# Mutating a minibinder against a MarR family regulator

The target was a DNA-binding transcriptional regulator of the MarR family.

Target sequence: MAVKTAEARLEEQWRDILSVHARTMCEIDRALHPHGLGASDFEVLDLLAAETPAEGDHCRVQNLVGRVHLSQSALSRLIGRLEKDGLVERSVCAEDRRGVWVALTAKGRALHAEVRPLQRAVLGRMLEGADG

Starting binder: SRAEVERLADELEIALDFAQLYLRANKGPIEPAAFEDIKRRLGEAESRVEGEQFDELVELLERLERDTPDEKLKPQIAHLRRLAERAAEAKRAL

Structure prediction before any mutation:
Amino acid sequence: MAVKTAEARLEEQWRDILSVHARTMCEIDRALHPHGLGASDFEVLDLLAAETPAEGDHCRVQNLVGRVHLSQSALSRLIGRLEKDGLVERSVCAEDRRGVWVALTAKGRALHAEVRPLQRAVLGRMLEGADG
Amino acid sequence: SRAEVERLADELEIALDFAQLYLRANKGPIEPAAFEDIKRRLGEAESRVEGEQFDELVELLERLERDTPDEKLKPQIAHLRRLAERAAEAKRAL
Repeated sequence: MAVKTAEARLEEQWRDILSVHARTMCEIDRALHPHGLGASDFEVLDLLAAETPAEGDHCRVQNLVGRVHLSQSALSRLIGRLEKDGLVERSVCAEDRRGVWVALTAKGRALHAEVRPLQRAVLGRMLEGADG
Repeated sequence: SRAEVERLADELEIALDFAQLYLRANKGPIEPAAFEDIKRRLGEAESRVEGEQFDELVELLERLERDTPDEKLKPQIAHLRRLAERAAEAKRAL
């Protein structure tokens, strides 16, 4: 085979993306482990920080489902663990009884701010220097 | 803590889903017998997570990491192994 087919090239690209993702998640997990966080935990905290920039803001859990690549049940379990650790808190909005709302606690915001530079540094190393 | 074990088990489930996605995408380049062997061993890993048999899981993943002929699958396996190591440690602390 002197020339790769278009299909074979696309399959190789896809596998490379998955490989870089795995290495990156591993390094994020390593960096955040001393702080009691996993890589998926941080992704949710990071989205919440972006969606709730002001004190008192809250975000509908439904809006996170399409933004994190987790099943709804996995996301629910993760949010429950974050709440148990005091990093987020759930509420029921009186004006929207169908939704579950979540907000960062002061502890959650502080931890996110502390670890965000670590996670961003990993992204820089893994994504800019990928393919070594 | 019980919560930490549950977090790590969920993270393992997520990572296993990605490893299986990779394996499906890698069907053509891998020799068929090796493909079926890797697929079987990932299924065993899923059973170990479900049963919270993390010490056995670590050993299985260490061997799988060494045995896999695919260099790009190795990072998937290494990620799983690190999560399993932490899950084993967390469970022992219970």

All structures and binding effects described here were computed, and none were measured.

## Arg7 to Glu, Glu11 to Ser, Lys72 to Arg

In the starting binder, the first reference, Arg7 lay against target Asp41 and Arg81, Glu11 hydrogen-bonded to target Ser40, and Lys72 formed a salt bridge with target Asp16. The triple mutant was far less likely to bind, by the model, and was dropped. It could not be placed reliably on the target, so no single mutation could be blamed.

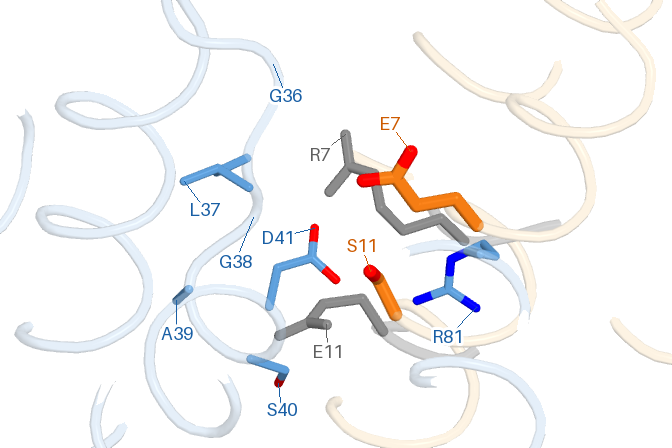
Arg7 to Glu and Glu11 to Ser near target Ser40, Asp41 and Arg81, with old side chains gray, new ones orange and target residues blue. These views use one predicted model apiece and draw its polar contacts as dashes; the text goes by what most predictions agree on, which may be fewer bonds.

## Ala3 to Arg, Arg82 to Gln

Binder Ala3 only grazed target Arg81, while Arg82 rested against target Cys26 and the similarly charged Arg30. This mutant was a better predicted binder and became the reference. Arg3 reached target Lys84 and paired with Asp85, and Gln82 hydrogen-bonded to target Arg30, although binder Arg86 lost its salt bridge to target Asp29. Added attraction, relieved repulsion or both could explain the gain.

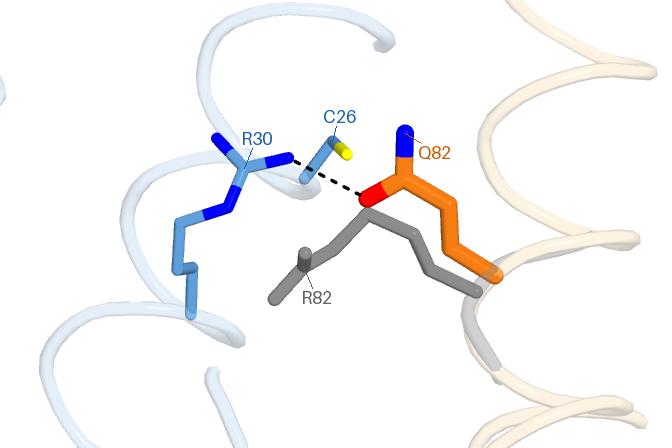
Arg82 to Gln beside target Cys26 and Arg30.

## Glu4 to Asp, Arg7 to His, Ile14 to Val

Binder Glu4 brushed target His33, Arg7 hydrogen-bonded to target His33 and the Gly36 backbone, and Ile14 sat against target Leu70. Together the mutations were expected to hurt badly, and the reference stayed. No dependable complex emerged. Valine may have loosened the hydrophobic contact, but its effect was not isolated.

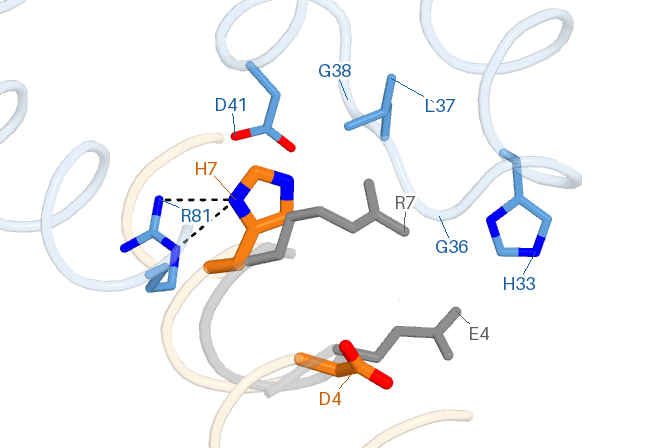
Arg7 to His and Glu4 to Asp near target His33, Gly36 and Arg81.

## Arg86 to Trp

Binder Arg86 touched target His33 and sat near the positive charge of target Arg30. Tryptophan made a far better predicted binder and was carried forward. It lay against target Asp29, Arg30 and His33. The broad, neutral ring probably covered this patch well while removing the repulsion between arginines.

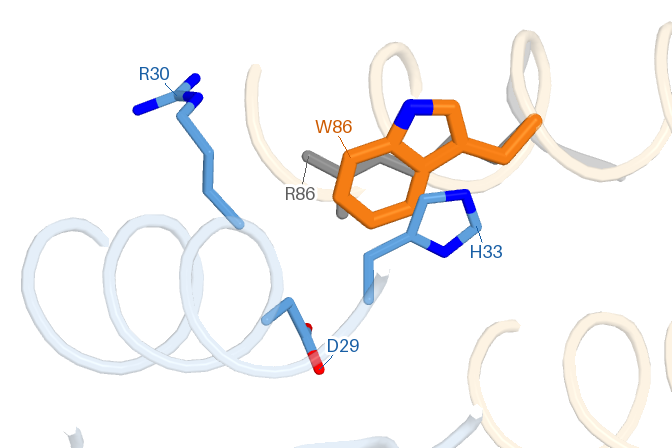
Arg86 to Trp with target Asp29, Arg30 and His33.

## Glu4 to Ile

Binder Glu4 made only glancing contact with target His33. Isoleucine left predicted binding about the same and was not kept. It found no lasting partner, which suggested a peripheral position, and the loss of some contacts elsewhere had little apparent cost.

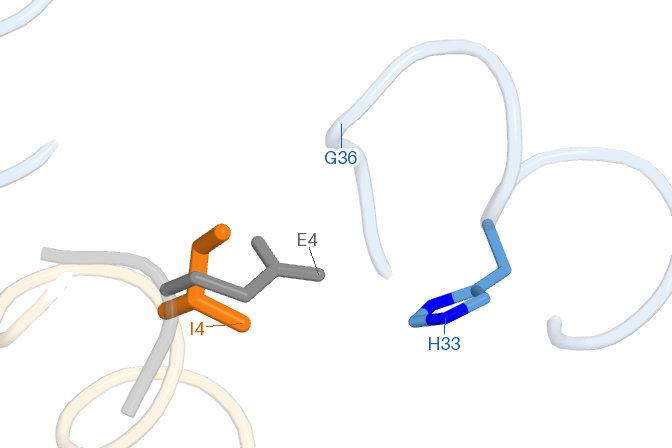
Glu4 to Ile near target His33 and Gly36.

## Phe18 to Gln, Pro29 to Ser, Gln82 to Met

Binder Phe18 contacted target His21 and His69, Pro29 met target Arg15, and Gln82 hydrogen-bonded to target Arg30 and the Cys26 backbone. By the model, the mutant was about as likely to bind as the reference, which stayed. Gln18 and Ser29 kept only faint contact, while Met82 lay along target Cys26 and Arg30. Either each change was mild, or gains and losses cancelled.

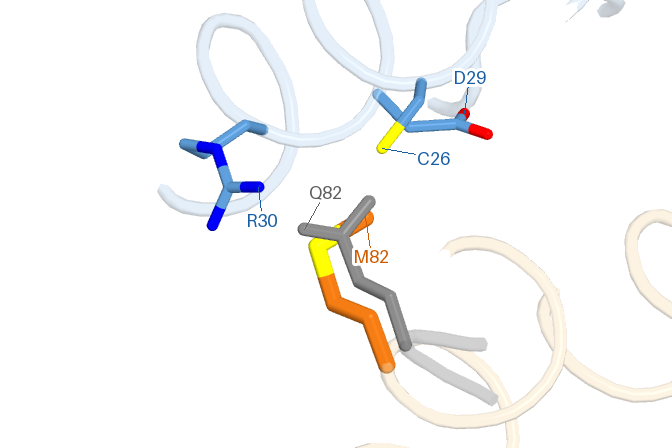
Gln82 to Met beside target Cys26, Asp29 and Arg30.

## Glu4 to Asn

Binder Glu4, just within reach of target His33, was changed to a neutral amide. This was expected neither to help nor to hurt, and Glu4 remained. Like isoleucine, asparagine made no persistent target contact, so the charge here seemed unimportant.

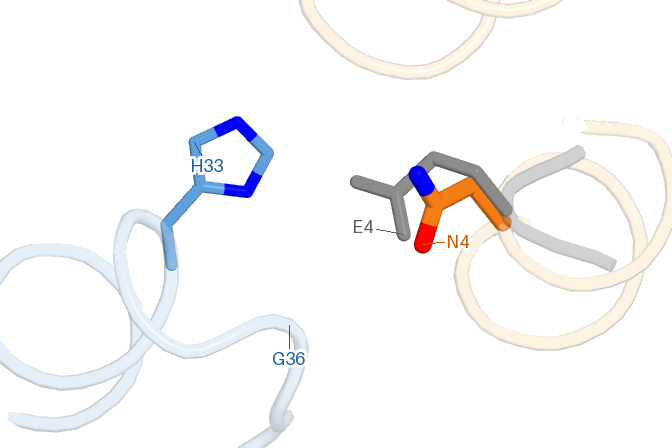
Glu4 to Asn near target His33 and Gly36.

## Glu13 to Asp

Binder Glu13 formed a salt bridge with target Arg77. Shortening it gave a comparable predicted binder, and the reference was unchanged. Asp13 no longer held the bridge, while binder Leu21 gained contact with target Leu18. The bridge may have been worth little, as is common when water competes for the charges.

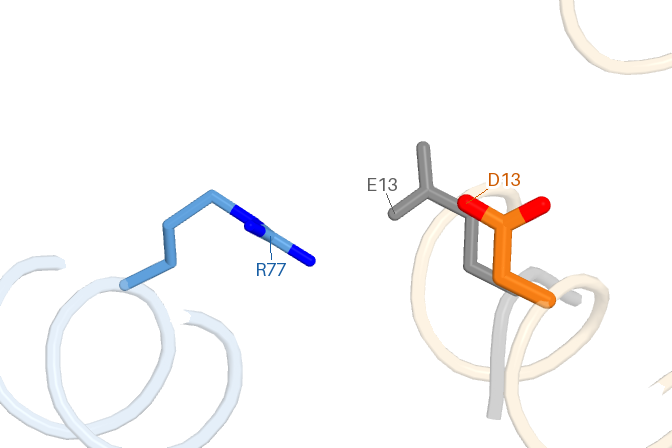
Glu13 to Asp opposite target Arg77.

## Glu6 to Gln, Arg7 to Gln, Asn26 to Ala

Binder Glu6 skimmed target Arg81. Arg7 leaned on that same arginine and hydrogen-bonded to target His33 and the backbone of Gly36 and Leu37, while binder Asn26 hydrogen-bonded to target Arg15. The mutant was more likely to bind, by the model, and all three mutations entered the reference.

Gln6 and Gln7 both settled against target Arg81, and Ala26 scarcely reached target Arg15. New hydrogen bonds joined binder Arg3 and Glu11 to the target backbone at Gly36 and Asp41, respectively. Removing the charge of Arg7 beside target Arg81 may have outweighed the lost bonds, but the credit belonged to the set.

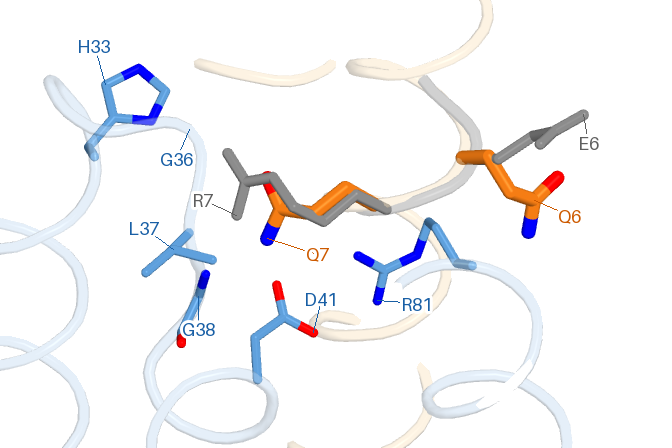
Arg7 to Gln and Glu6 to Gln near target His33, Gly36, Leu37 and Arg81.

## Glu13 to Asp, His79 to Phe

Binder Glu13 paired with target Arg77, and His79 sat against target Met25 and Cys26 while hydrogen-bonding to Asp29. The result was a poorer predicted binder, which was set aside. Asp13 hardly reached its partner, and Phe79 kept the histidine's neighbours without the hydrogen bond. Since Asp13 alone had been neutral in the previous reference, the likelier cause was a nonpolar ring against the carboxylate of target Asp29.

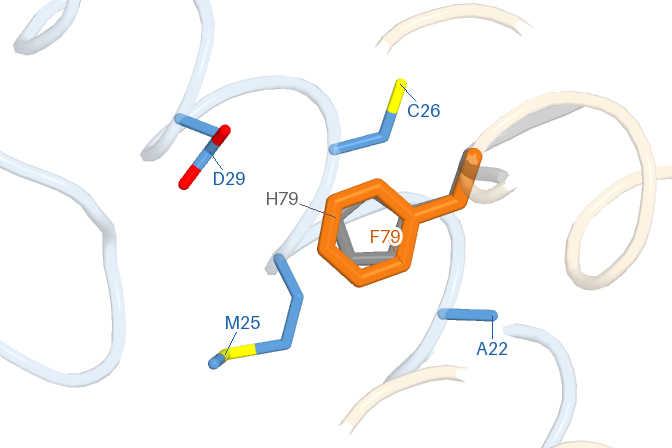
His79 to Phe with target Met25, Cys26 and Asp29.

## Glu11 to Val, Ile14 to Leu

Binder Glu11 hydrogen-bonded to target Ser40 and the backbone of Ser40 and Asp41, while binder Ile14 nestled against target Leu70 and Leu78. The model made this mutant far less likely to bind, and it was discarded. There was no trustworthy complex to inspect. Valine's side chain cannot hydrogen-bond, a plausible cause, though leucine's different branching could also have mattered.

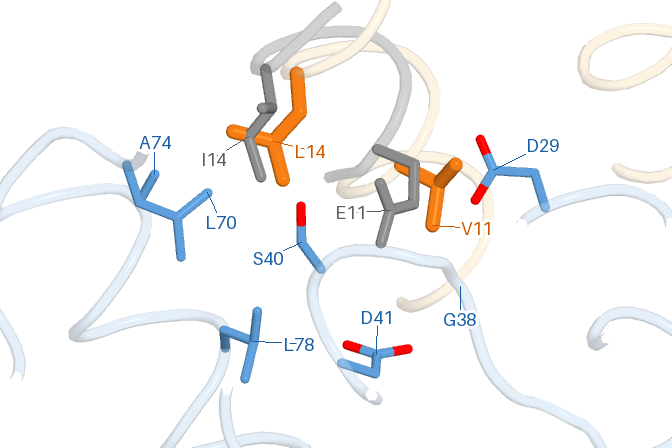
Glu11 to Val and Ile14 to Leu near target Ser40, Asp41, Leu70 and Leu78.

## Gln82 to Phe

Binder Gln82 hydrogen-bonded to target Arg30 and the Cys26 backbone. Phenylalanine was expected to hurt, so glutamine stayed. The ring lost those bonds and instead contacted target Asp29, Arg30 and His33, the patch used by binder Trp86. Methionine had lacked the bonds too, within a neutral triple mutant, so the bulk of a rigid ring may have been the bigger problem.

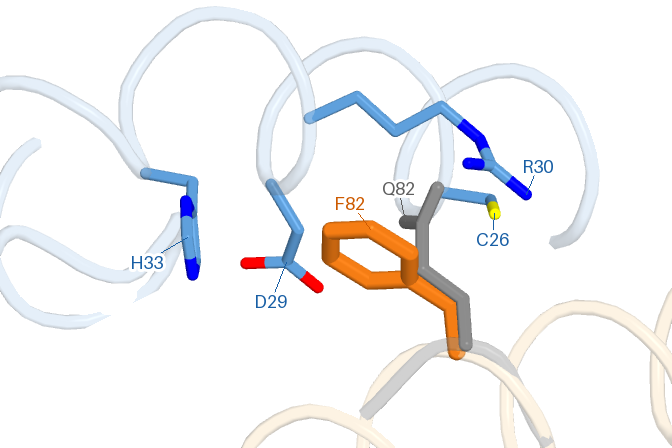
Gln82 to Phe among target Cys26, Asp29, Arg30 and His33.

## Ala26 to Leu, Leu83 to Arg

Binder Ala26 had marginal contact with target Arg15, and Leu83 rested on target Asp29. This pair gave a far poorer predicted binder and was not adopted. Yet Leu26 now lay against target Arg15, and Arg83 formed a salt bridge with target Asp29. Binder Arg3 and Lys72 lost hydrogen bonds, perhaps reflecting a shifted fit, but the contacts did not explain so large a drop.

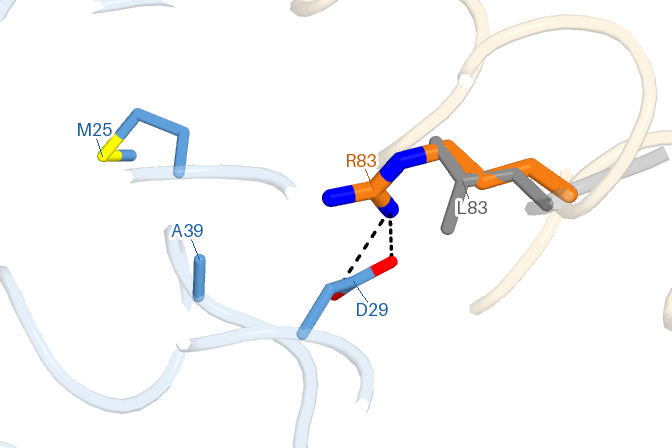
Leu83 to Arg near target Met25, Asp29 and Ala39.

## Glu11 to Thr, Ala25 to Gly, Leu83 to Gly

Binder Glu11 bonded to target Ser40 and Asp41, Ala25 touched target Arg15, and Leu83 met target Asp29. Trimming all three was expected to hurt greatly, and the reference held. Thr11 lost the hydrogen bonds, Gly25 kept only its backbone bond to target Arg15, and Gly83 had no stable contact. The lost bonds may have contributed, as may the glycines, which tend to destabilize helices.

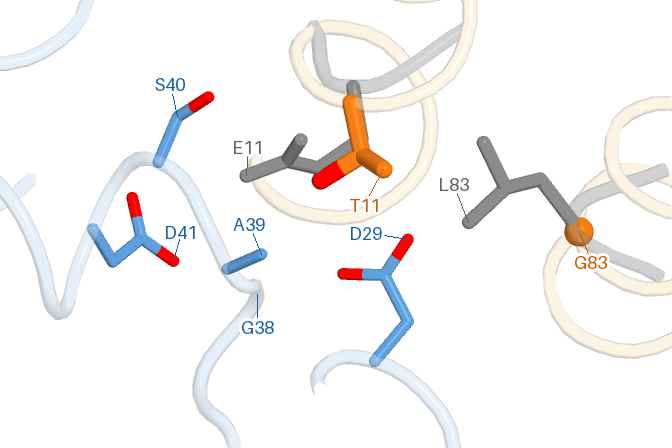
Glu11 to Thr and Leu83 to Gly near target Asp29, Gly38, Ser40 and Asp41.

## Asp10 to Tyr, Ala26 to Asp

Binder Asp10 formed salt bridges with target Arg77 and Arg81, while Ala26 lightly touched target Arg15. By the model, the mutant was less likely to bind, and neither mutation was kept. Tyr10 spread over target Ala74, Arg77, Leu78 and Arg81 and hydrogen-bonded to the Ala74 backbone. Binder Asp26 made backbone hydrogen bonds to the target's Glu11 and Arg15. These additions may not have repaid the lost salt bridges, although neither mutation was tested alone.

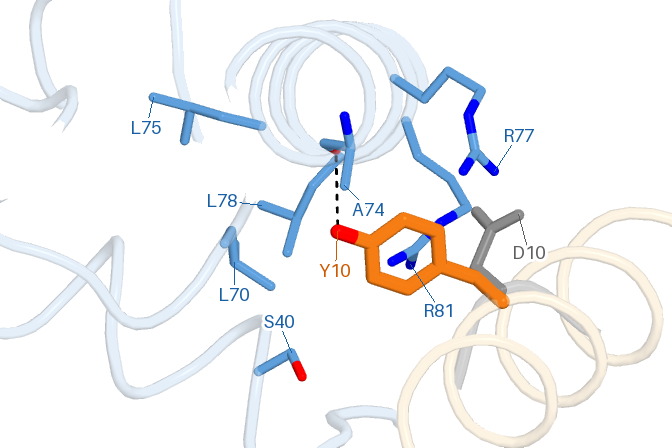
Asp10 to Tyr with target Ala74, Arg77, Leu78 and Arg81.

## Lys72 to Gln

Binder Lys72 formed salt bridges with target Glu12 and Asp16, and its backbone hydrogen-bonded to target Ser19. Glutamine made little difference to predicted binding, and lysine was retained. Only the backbone bond survived, suggesting that these charge pairs added little.

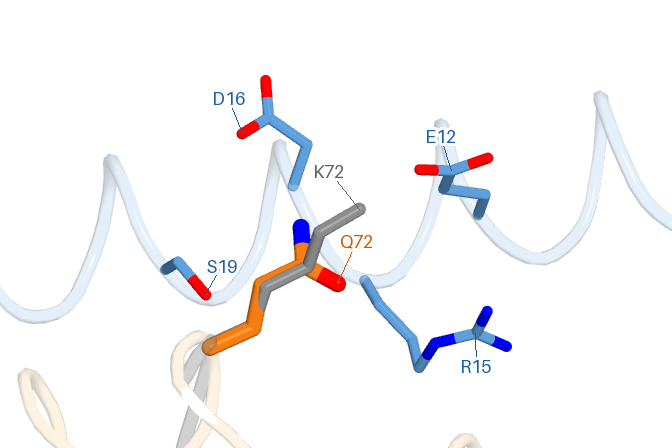
Lys72 to Gln near target Glu12, Asp16 and Ser19.

## The resulting design

The best design combined Ala3 to Arg, Glu6 to Gln, Arg7 to Gln, Asn26 to Ala, Arg82 to Gln and Arg86 to Trp. It was a far better predicted binder than the start, with a confidently modelled interface.

Final binder: SRREVQQLADELEIALDFAQLYLRAAKGPIEPAAFEDIKRRLGEAESRVEGEQFDELVELLERLERDTPDEKLKPQIAHLRQLAEWAAEAKRAL

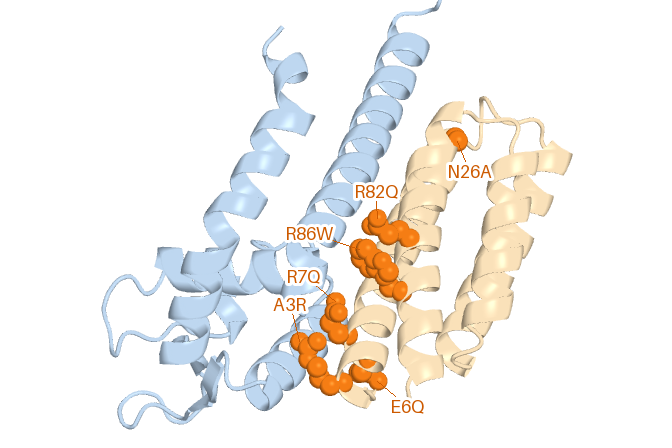
The whole final complex, with the target pale blue, the binder pale orange and side chains that differ from the start as orange spheres.

## What this target wants from a binder

The binder's first and fourth helices carried the interface. On the fourth, the predictions favored neutral side chains facing target Arg30: tryptophan at binder position 86, the clearest single gain, and glutamine rather than phenylalanine at 82. Combined mutations gave less direct support for keeping binder His79 and Leu83 against target Asp29.

On the first helix, the predictions favored binder Asp10 between target Arg77 and Arg81, binder Glu11 bonded to target Ser40 and Asp41, and binder Ile14 against target Leu70 and Leu78. Every mutant that altered position 11 or 14 was a far poorer predicted binder, though each carried other changes. Binder Arg3 beside target Asp85, and glutamines at 6 and 7 beside target Arg81, likewise earned their places only in combination.

Binder positions 4, 13 and 72 tolerated the single substitutions tried, even where salt bridges disappeared. The predictions argued against arginines near target Arg30 and against giving up the hydrogen bonds at binder positions 11 and 79. They also gave no reason to trust a mutation merely because it added contacts or a salt bridge.